A helical minibinder against a Nonomuraea sigma factor

A histidine in a loop stands out at this otherwise helical site, where nonpolar side chains lie among arginines and small polar groups. The target is a sigma factor, possibly a single domain of it, from an unclassified Nonomuraea. All structures and effects described here are computed, and none comes from a binding measurement.

Target sequence: MPDATQVFADHRELLFSIVYNMLGSVADTEDVLQETWLSWSSASRERVDHPRAYLVRIAVNQALAQQSALRRRRETYVRTVTSFASPVEPA

Starting binder, 80 residues: SLQEQIRRAARISANALREYRRAKAAGASSDEIEEKLLILVIALELFYGYFRADGLDDDFLRALAENGVDYDEVIDEYYN

Predicted structure:
């Protein structure tokens, strides 16, 4: 069974490419990848059928959360629907 | 801006569709092809939900179409 470190390393370039295209900053991308790693390393991976796709889901969610947090900080309001149905939870 | 985020999301989706189509044309393994399609679907659904929360789902779908991506066609291909 491949361990969590090997799985993440095998997909890191893909994750970097997607997140960098979202955020446009190397520093922000590295922050998202670190958060993605922490989430992945703490997950119950025995239930993950498609590790690459799961990692992309985590990374995109984290990148979206970062984009949303910047908007929320500027606007000072929380939209009516910030709830549980979103795959991205800003802050 | 949200409009810039829409353009970037549409471009990311188009790149993922291109990678999926390239893998099929190259005769990649069925596992690789299915995984590339799954990655594309995951991204599309996350972006759609993100922009829908701000009432920009139609803007996102239009940006996808401008980049050669038909959201419904891709989703139907994966689920059906």
């Amino acid at each position: 069974m491949p361990d969590a470190t090997q799985v993440f390393a095998d997909h890191r370039e893909l994750l970097f490419s997607i997140v960098y295209n979202m955020l446009g900053s190397v520093a922000d991308t590295e922050d998202v990848l670190q958060e993605t790693w922490l989430s992945w390393s703490s997950a119950s991976r025995e239930r993950v059928d498609h590790p690459r796709a799961y990692l992309v889901r985590i990374a995109v969610n984290q990148a979206l959360a970062q984009q949303s947090a910047l908007r929320r900080r500027r606007e000072t309001y929380v939209r009516t629907v910030t709830s549980f149905a979103s795959p991205v939870e800003p802050a | 801006s949200l409009q810039e985020q829409i353009r970037r999301a549409a471009r990311i989706s188009a790149n993922a569709l291109r990678e999926y189509r390239r893998a099929k044309a190259a005769g990649a393994s069925s596992d690789e092809i299915e995984e590339k399609l799954l990655i594309l679907v995951i991204a599309l659904e996350l972006f759609y939900g993100y922009f829908r929360a701000d009432g920009l789902d139609d803007d996102f779908l239009r940006a996808l179409a401008e980049n050669g991506v038909d959201y419904d066609e891709v989703i139907d291909e994966y689920y059906n």

The binder initially presents Leu2, Gln5, Arg8 and Ile12 from its first helix, and a stretch from Glu35 to Asp54 from its second. Each variant carries one edit to the binder and is compared with the running best, which at first is the starting design.

D54P lowers the predicted affinity. The binder's Asp54, in the second helix, forms a salt bridge with the target's Arg71, whereas the proline variant has no reliably modelled binding mode. Proline removes the charge and also disturbs helices, and either effect could contribute.

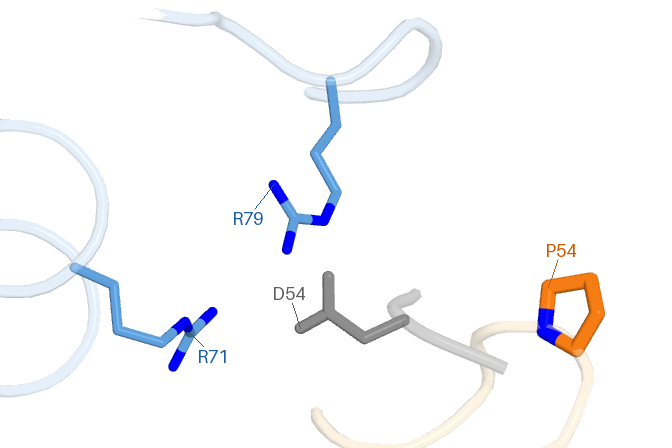
D54P laid onto the earlier pose near the target's Arg71 and Arg79, with the old side chain gray, the new one orange and target residues blue. In every panel, a dashed line is a polar contact in that particular model; the text follows the consensus of the predictions, so the two can differ.

With Y50W, computed binding goes down. The binder's Tyr50, one turn earlier, rests against the target's Leu64 and Ser68. The tryptophan variant cannot be placed with confidence, so it is only an inference that the larger ring fits poorly here.

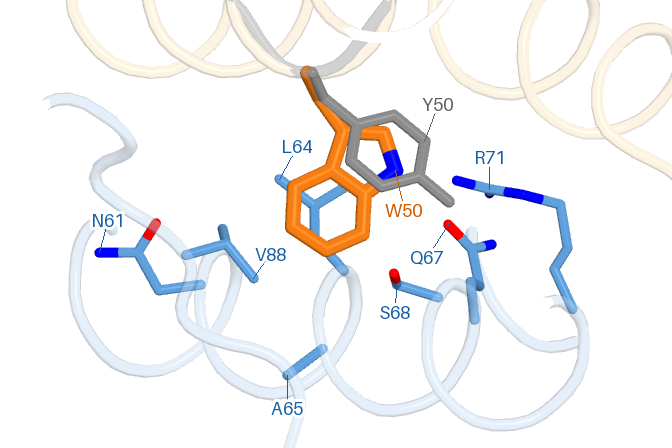
Y50W laid onto the earlier pose, with target residues including Leu64, Ser68 and Arg71.

D54L scores below the running best. The salt bridge to the target's Arg71 is again given up, and the binding mode is again uncertain. Since leucine suits a helix well, the simplest reading of both substitutions is that the negative charge matters.

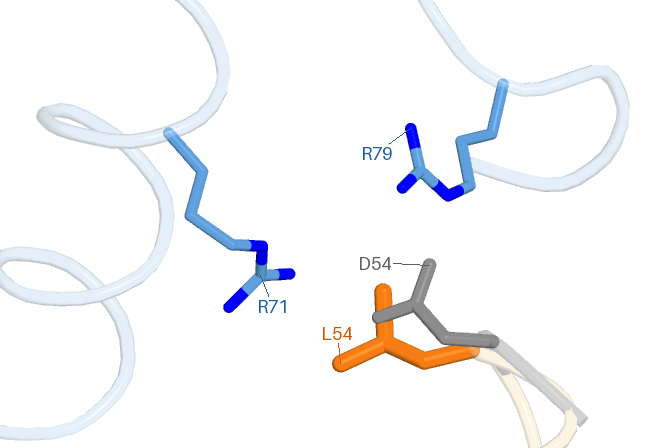
D54L laid onto the earlier pose beside the target's Arg71 and Arg79.

A53E raises the predicted affinity and becomes part of the running best. Neither alanine nor glutamate at this position of the binder's second helix keeps a steady contact with the target, so the contacts do not explain the gain. Longer-range attraction to the arginine-bearing site is one possibility.

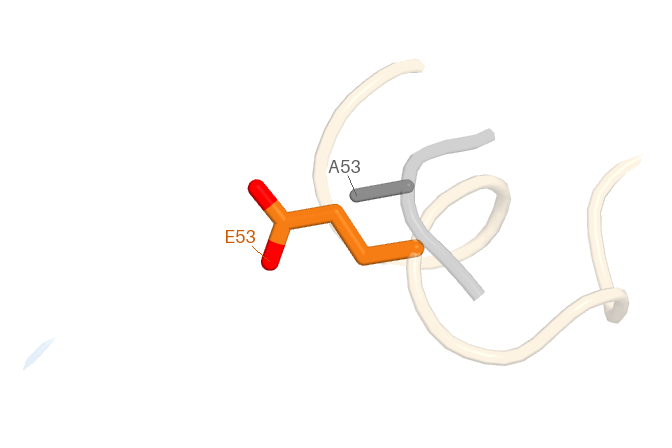
A53E, with no target residue close enough to be drawn.

R8Y scores far below the running best. The binder's Arg8 lies against the target's Asn21 and Met22, while the tyrosine variant yields no dependable pose. A broad, rigid ring may be hard to accommodate where a flexible chain can bend aside.

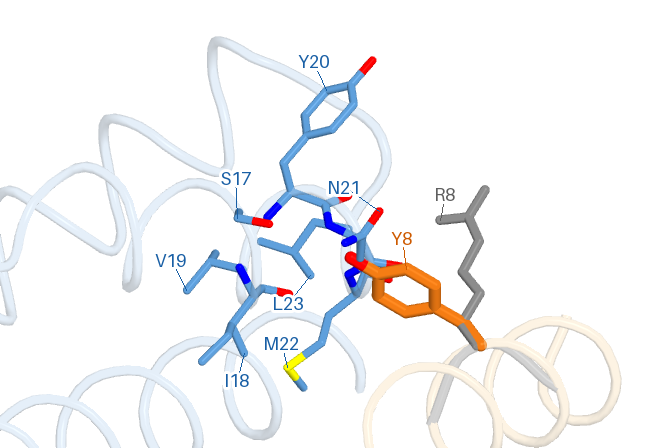
R8Y laid onto the earlier pose beside target residues Ser17 to Leu23.

For I42T, predicted affinity falls sharply. The binder's Ile42, midway along the second helix, sits against the target's Ala53 and Arg57, and with threonine the arrangement of the complex becomes uncertain. The shorter, polar side chain probably makes a poor cover for an alanine methyl group and the hydrocarbon stem of an arginine.

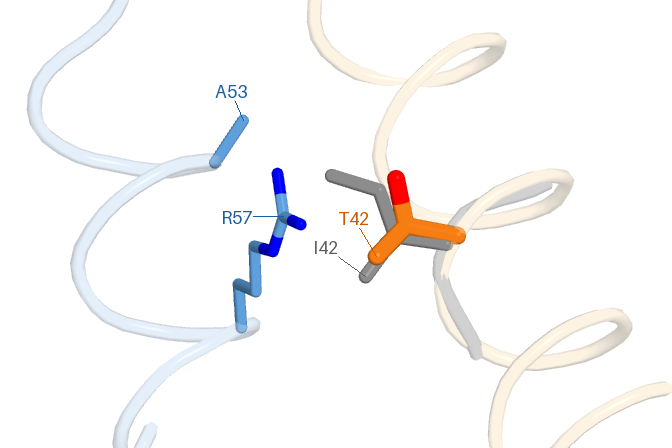
I42T laid onto the earlier pose next to the target's Ala53 and Arg57.

R8I makes computed binding go up by a large margin and is carried forward. Where arginine touches the target's Asn21 and Met22, isoleucine touches only Asn21. The binder's Ile12 trades Asn21 for the target's Ile18, and its Glu35 gains contact with the target's His50. Given the tyrosine result, removing the charge is not enough in itself; a compact aliphatic group seems to let the binder seat better.

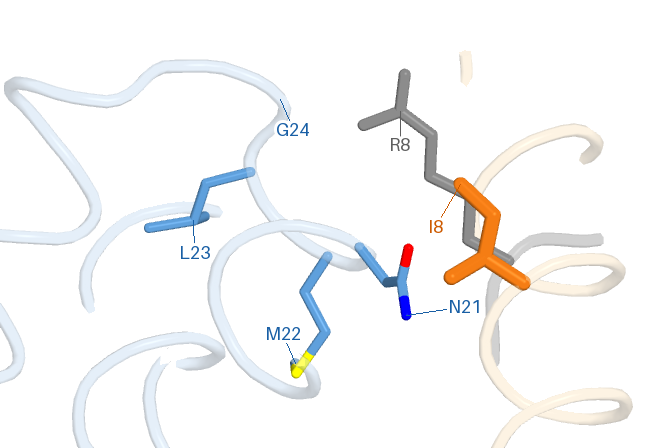
R8I with the target's Asn21, Met22, Leu23 and Gly24.

I12V is far inferior by the score. The binder's Ile12 reaches the target's Ile18 and Met22, but valine meets Asn21 and Met22, and the pose shifts. The binder's Ile8 moves from Asn21 to Met22, its Glu35 leaves the target's His50, and its Ile39 leaves the target's Ala53. A new hydrogen bond from the binder's Gln5 to the target's Gln67 does not compensate. One carbon here appears to help set the register of both helices.

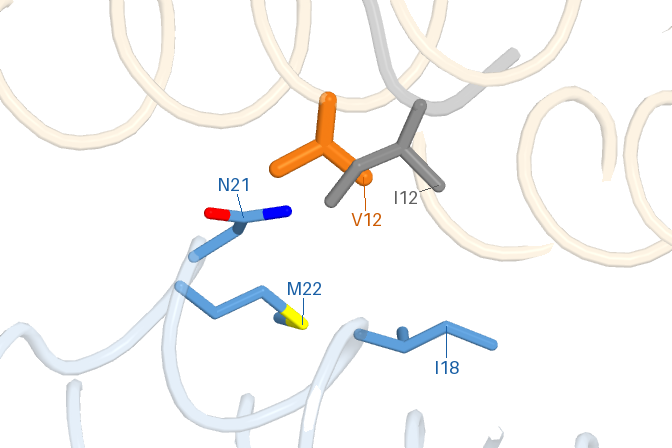
I12V with the target's Ile18, Asn21 and Met22.

A43F scores above the running best and is kept. The binder's Ala43 has no lasting contact with the target, whereas phenylalanine extends from the second helix to the target's Ile18, Val56 and Val60. The binder's Ile12 gives up Ile18 in the process. The gain plausibly comes from covering a nonpolar patch that alanine is too short to reach.

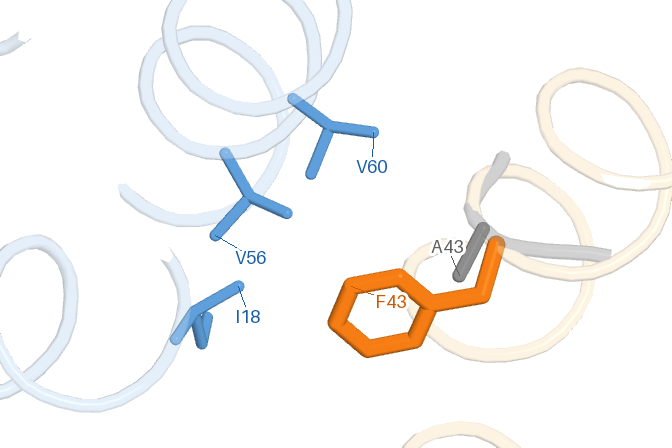
A43F with the target's Ile18, Val56 and Val60.

L46S leaves predicted affinity about the same and is not adopted. The binder's Leu46 leans on the target's Val60 and Asn61, while serine only grazes these and Leu64. The binder's Phe47 also loses touch with Val60. These contacts seem to contribute less than their central position suggests.

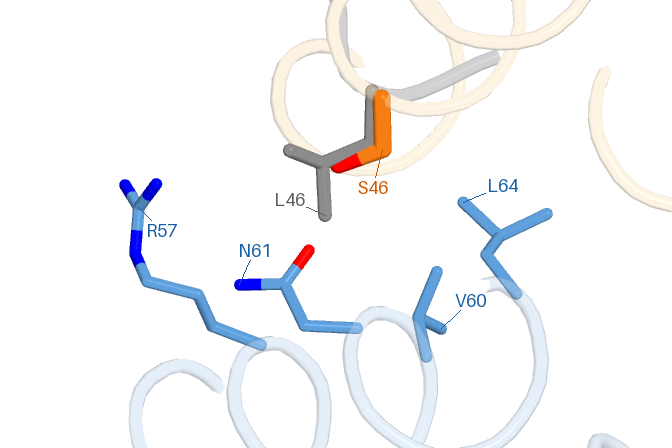
L46S with the target's Arg57, Val60, Asn61 and Leu64.

With F47Y, predicted affinity is lower. The binder's Phe47 nestles among the target's Met22, Val60 and Leu64, and tyrosine retains only Met22 and Leu64. The binder's Ile8 also parts from the target's Asn21, although its Glu35 gains a salt bridge to the target's Arg52. A hydroxyl is costly to bury without a partner, which may explain why this nonpolar setting favors the plain ring.

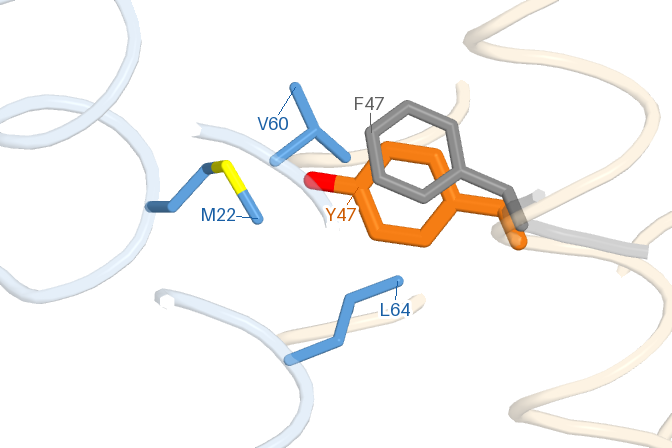
F47Y with the target's Met22, Val60 and Leu64.

Y50N scores about level with the running best, which stays as it is. The binder's Tyr50 by now touches the target's Leu64 and hydrogen-bonds to Arg71. Asparagine keeps the Leu64 contact, and the binder's Gln5 picks up a hydrogen bond to Arg71, perhaps offsetting the one lost. Together with the earlier tryptophan variant, this suggests that the position tolerates shrinking better than enlargement.

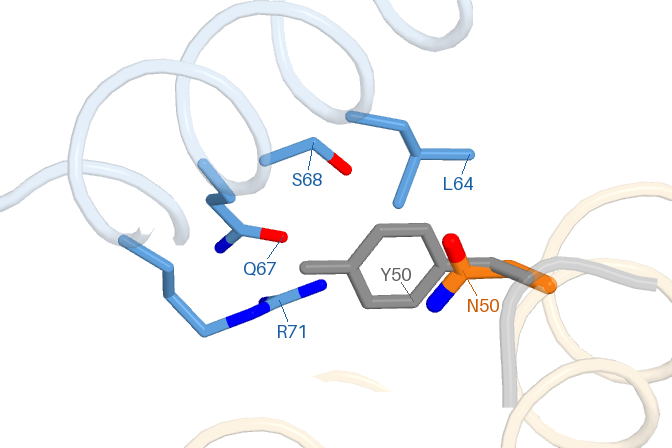
Y50N with the target's Leu64, Gln67, Ser68 and Arg71.

E35K sends computed binding far down. The binder's Glu35 lies alongside the target's His50 and Arg52, but lysine merely brushes Arg52. An added contact between the binder's Ile39 and the target's Val56 does not make up the loss. Repulsion is a likely cause, since the edit puts a positive charge near an arginine that already has the binder's Lys36 close by.

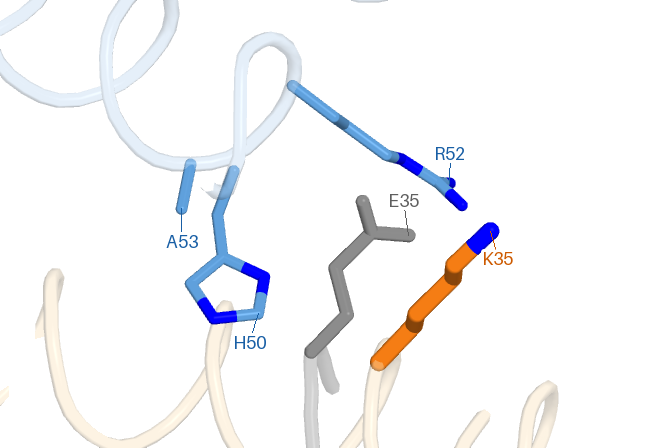
E35K with the target's His50, Arg52 and Ala53.

For L46A, predicted affinity is essentially unchanged, and leucine stays. Its contacts with the target's Val60 and Asn61 give way to a faint touch on these and Leu64, and the binder's Phe47 again loses Val60. Alanine and serine behave alike, which suggests that bulk is dispensable here.

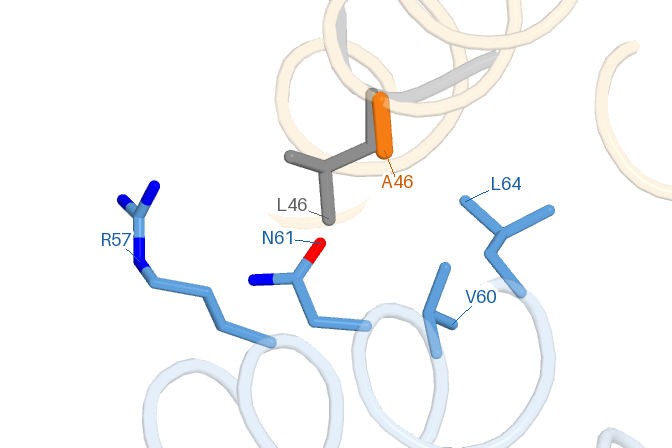
L46A with the target's Arg57, Val60, Asn61 and Leu64.

F43L scores much the same as the running best and is not retained. The binder's Phe43 spans the target's Ile18, Val56 and Val60, while leucine keeps only Val56. The contacts alone do not explain the tie, but it suggests that a sizeable nonpolar group suffices, aromatic or not.

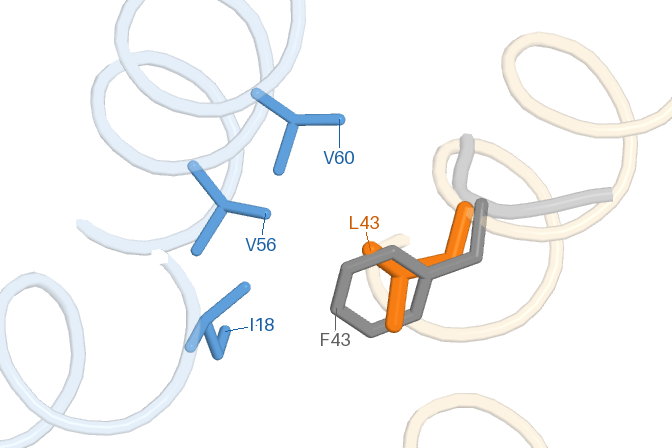
F43L with the target's Ile18, Val56 and Val60.

I39T is inferior by the score. The binder's Ile39 rests on the target's Arg52 and Ala53, whereas threonine meets Val56 instead. The binder's Tyr50 gains a contact with the target's Ser68. As at position 42, a smaller, more polar residue probably covers this stretch of target helix less well.

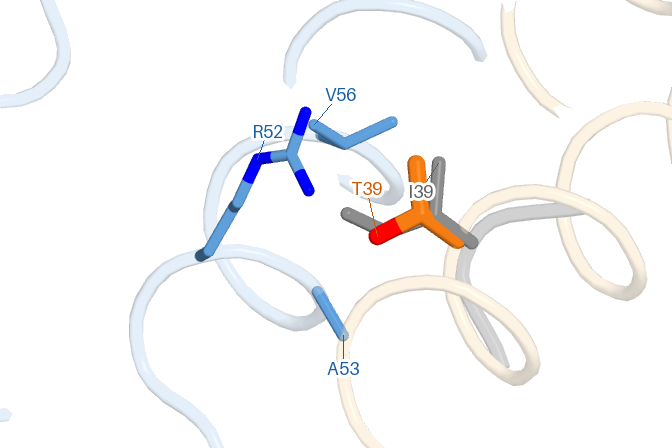
I39T with the target's Arg52, Ala53 and Val56.

The overall best design combines A53E, R8I and A43F. Its predicted affinity is far higher than that of the start, and its interface is modelled with confidence.

Final binder: SLQEQIRIAARISANALREYRRAKAAGASSDEIEEKLLILVIFLELFYGYFREDGLDDDFLRALAENGVDYDEVIDEYYN

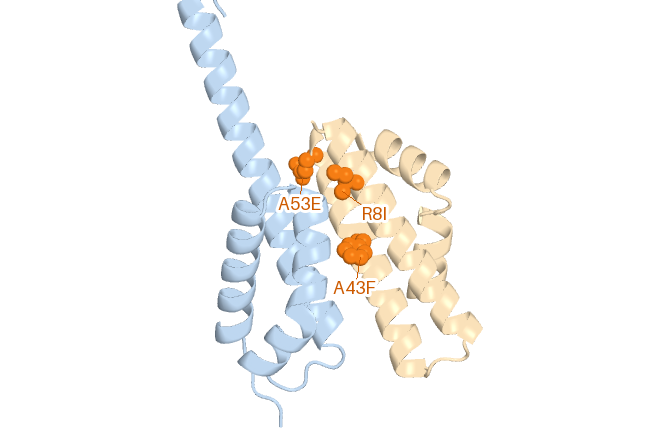
The whole final complex, with the target pale blue, the binder pale orange and the side chains that differ from the start as orange spheres.

The predictions favor a nonpolar core with an acidic residue at each end. On the binder's first helix, they favor isoleucine at 8, beside the target's Asn21, and at 12, against its Met22. On the second, they favor isoleucines at 39 and 42 around the target's Ala53, phenylalanine or leucine at 43 facing its Val56, and phenylalanine at 47 among its Met22, Val60 and Leu64. The binder's Glu35 and Asp54 complement the target's Arg52 and Arg71, and glutamate at binder position 53 helps without a steady contact. Binder position 46 accepts small residues, and 50 accepts asparagine.

The changes to avoid, by these predictions, are tyrosine at binder position 8 or 47, tryptophan at 50, shortening to valine at 12, threonine at 39 or 42, a positive charge at 35, and loss of the acid at 54.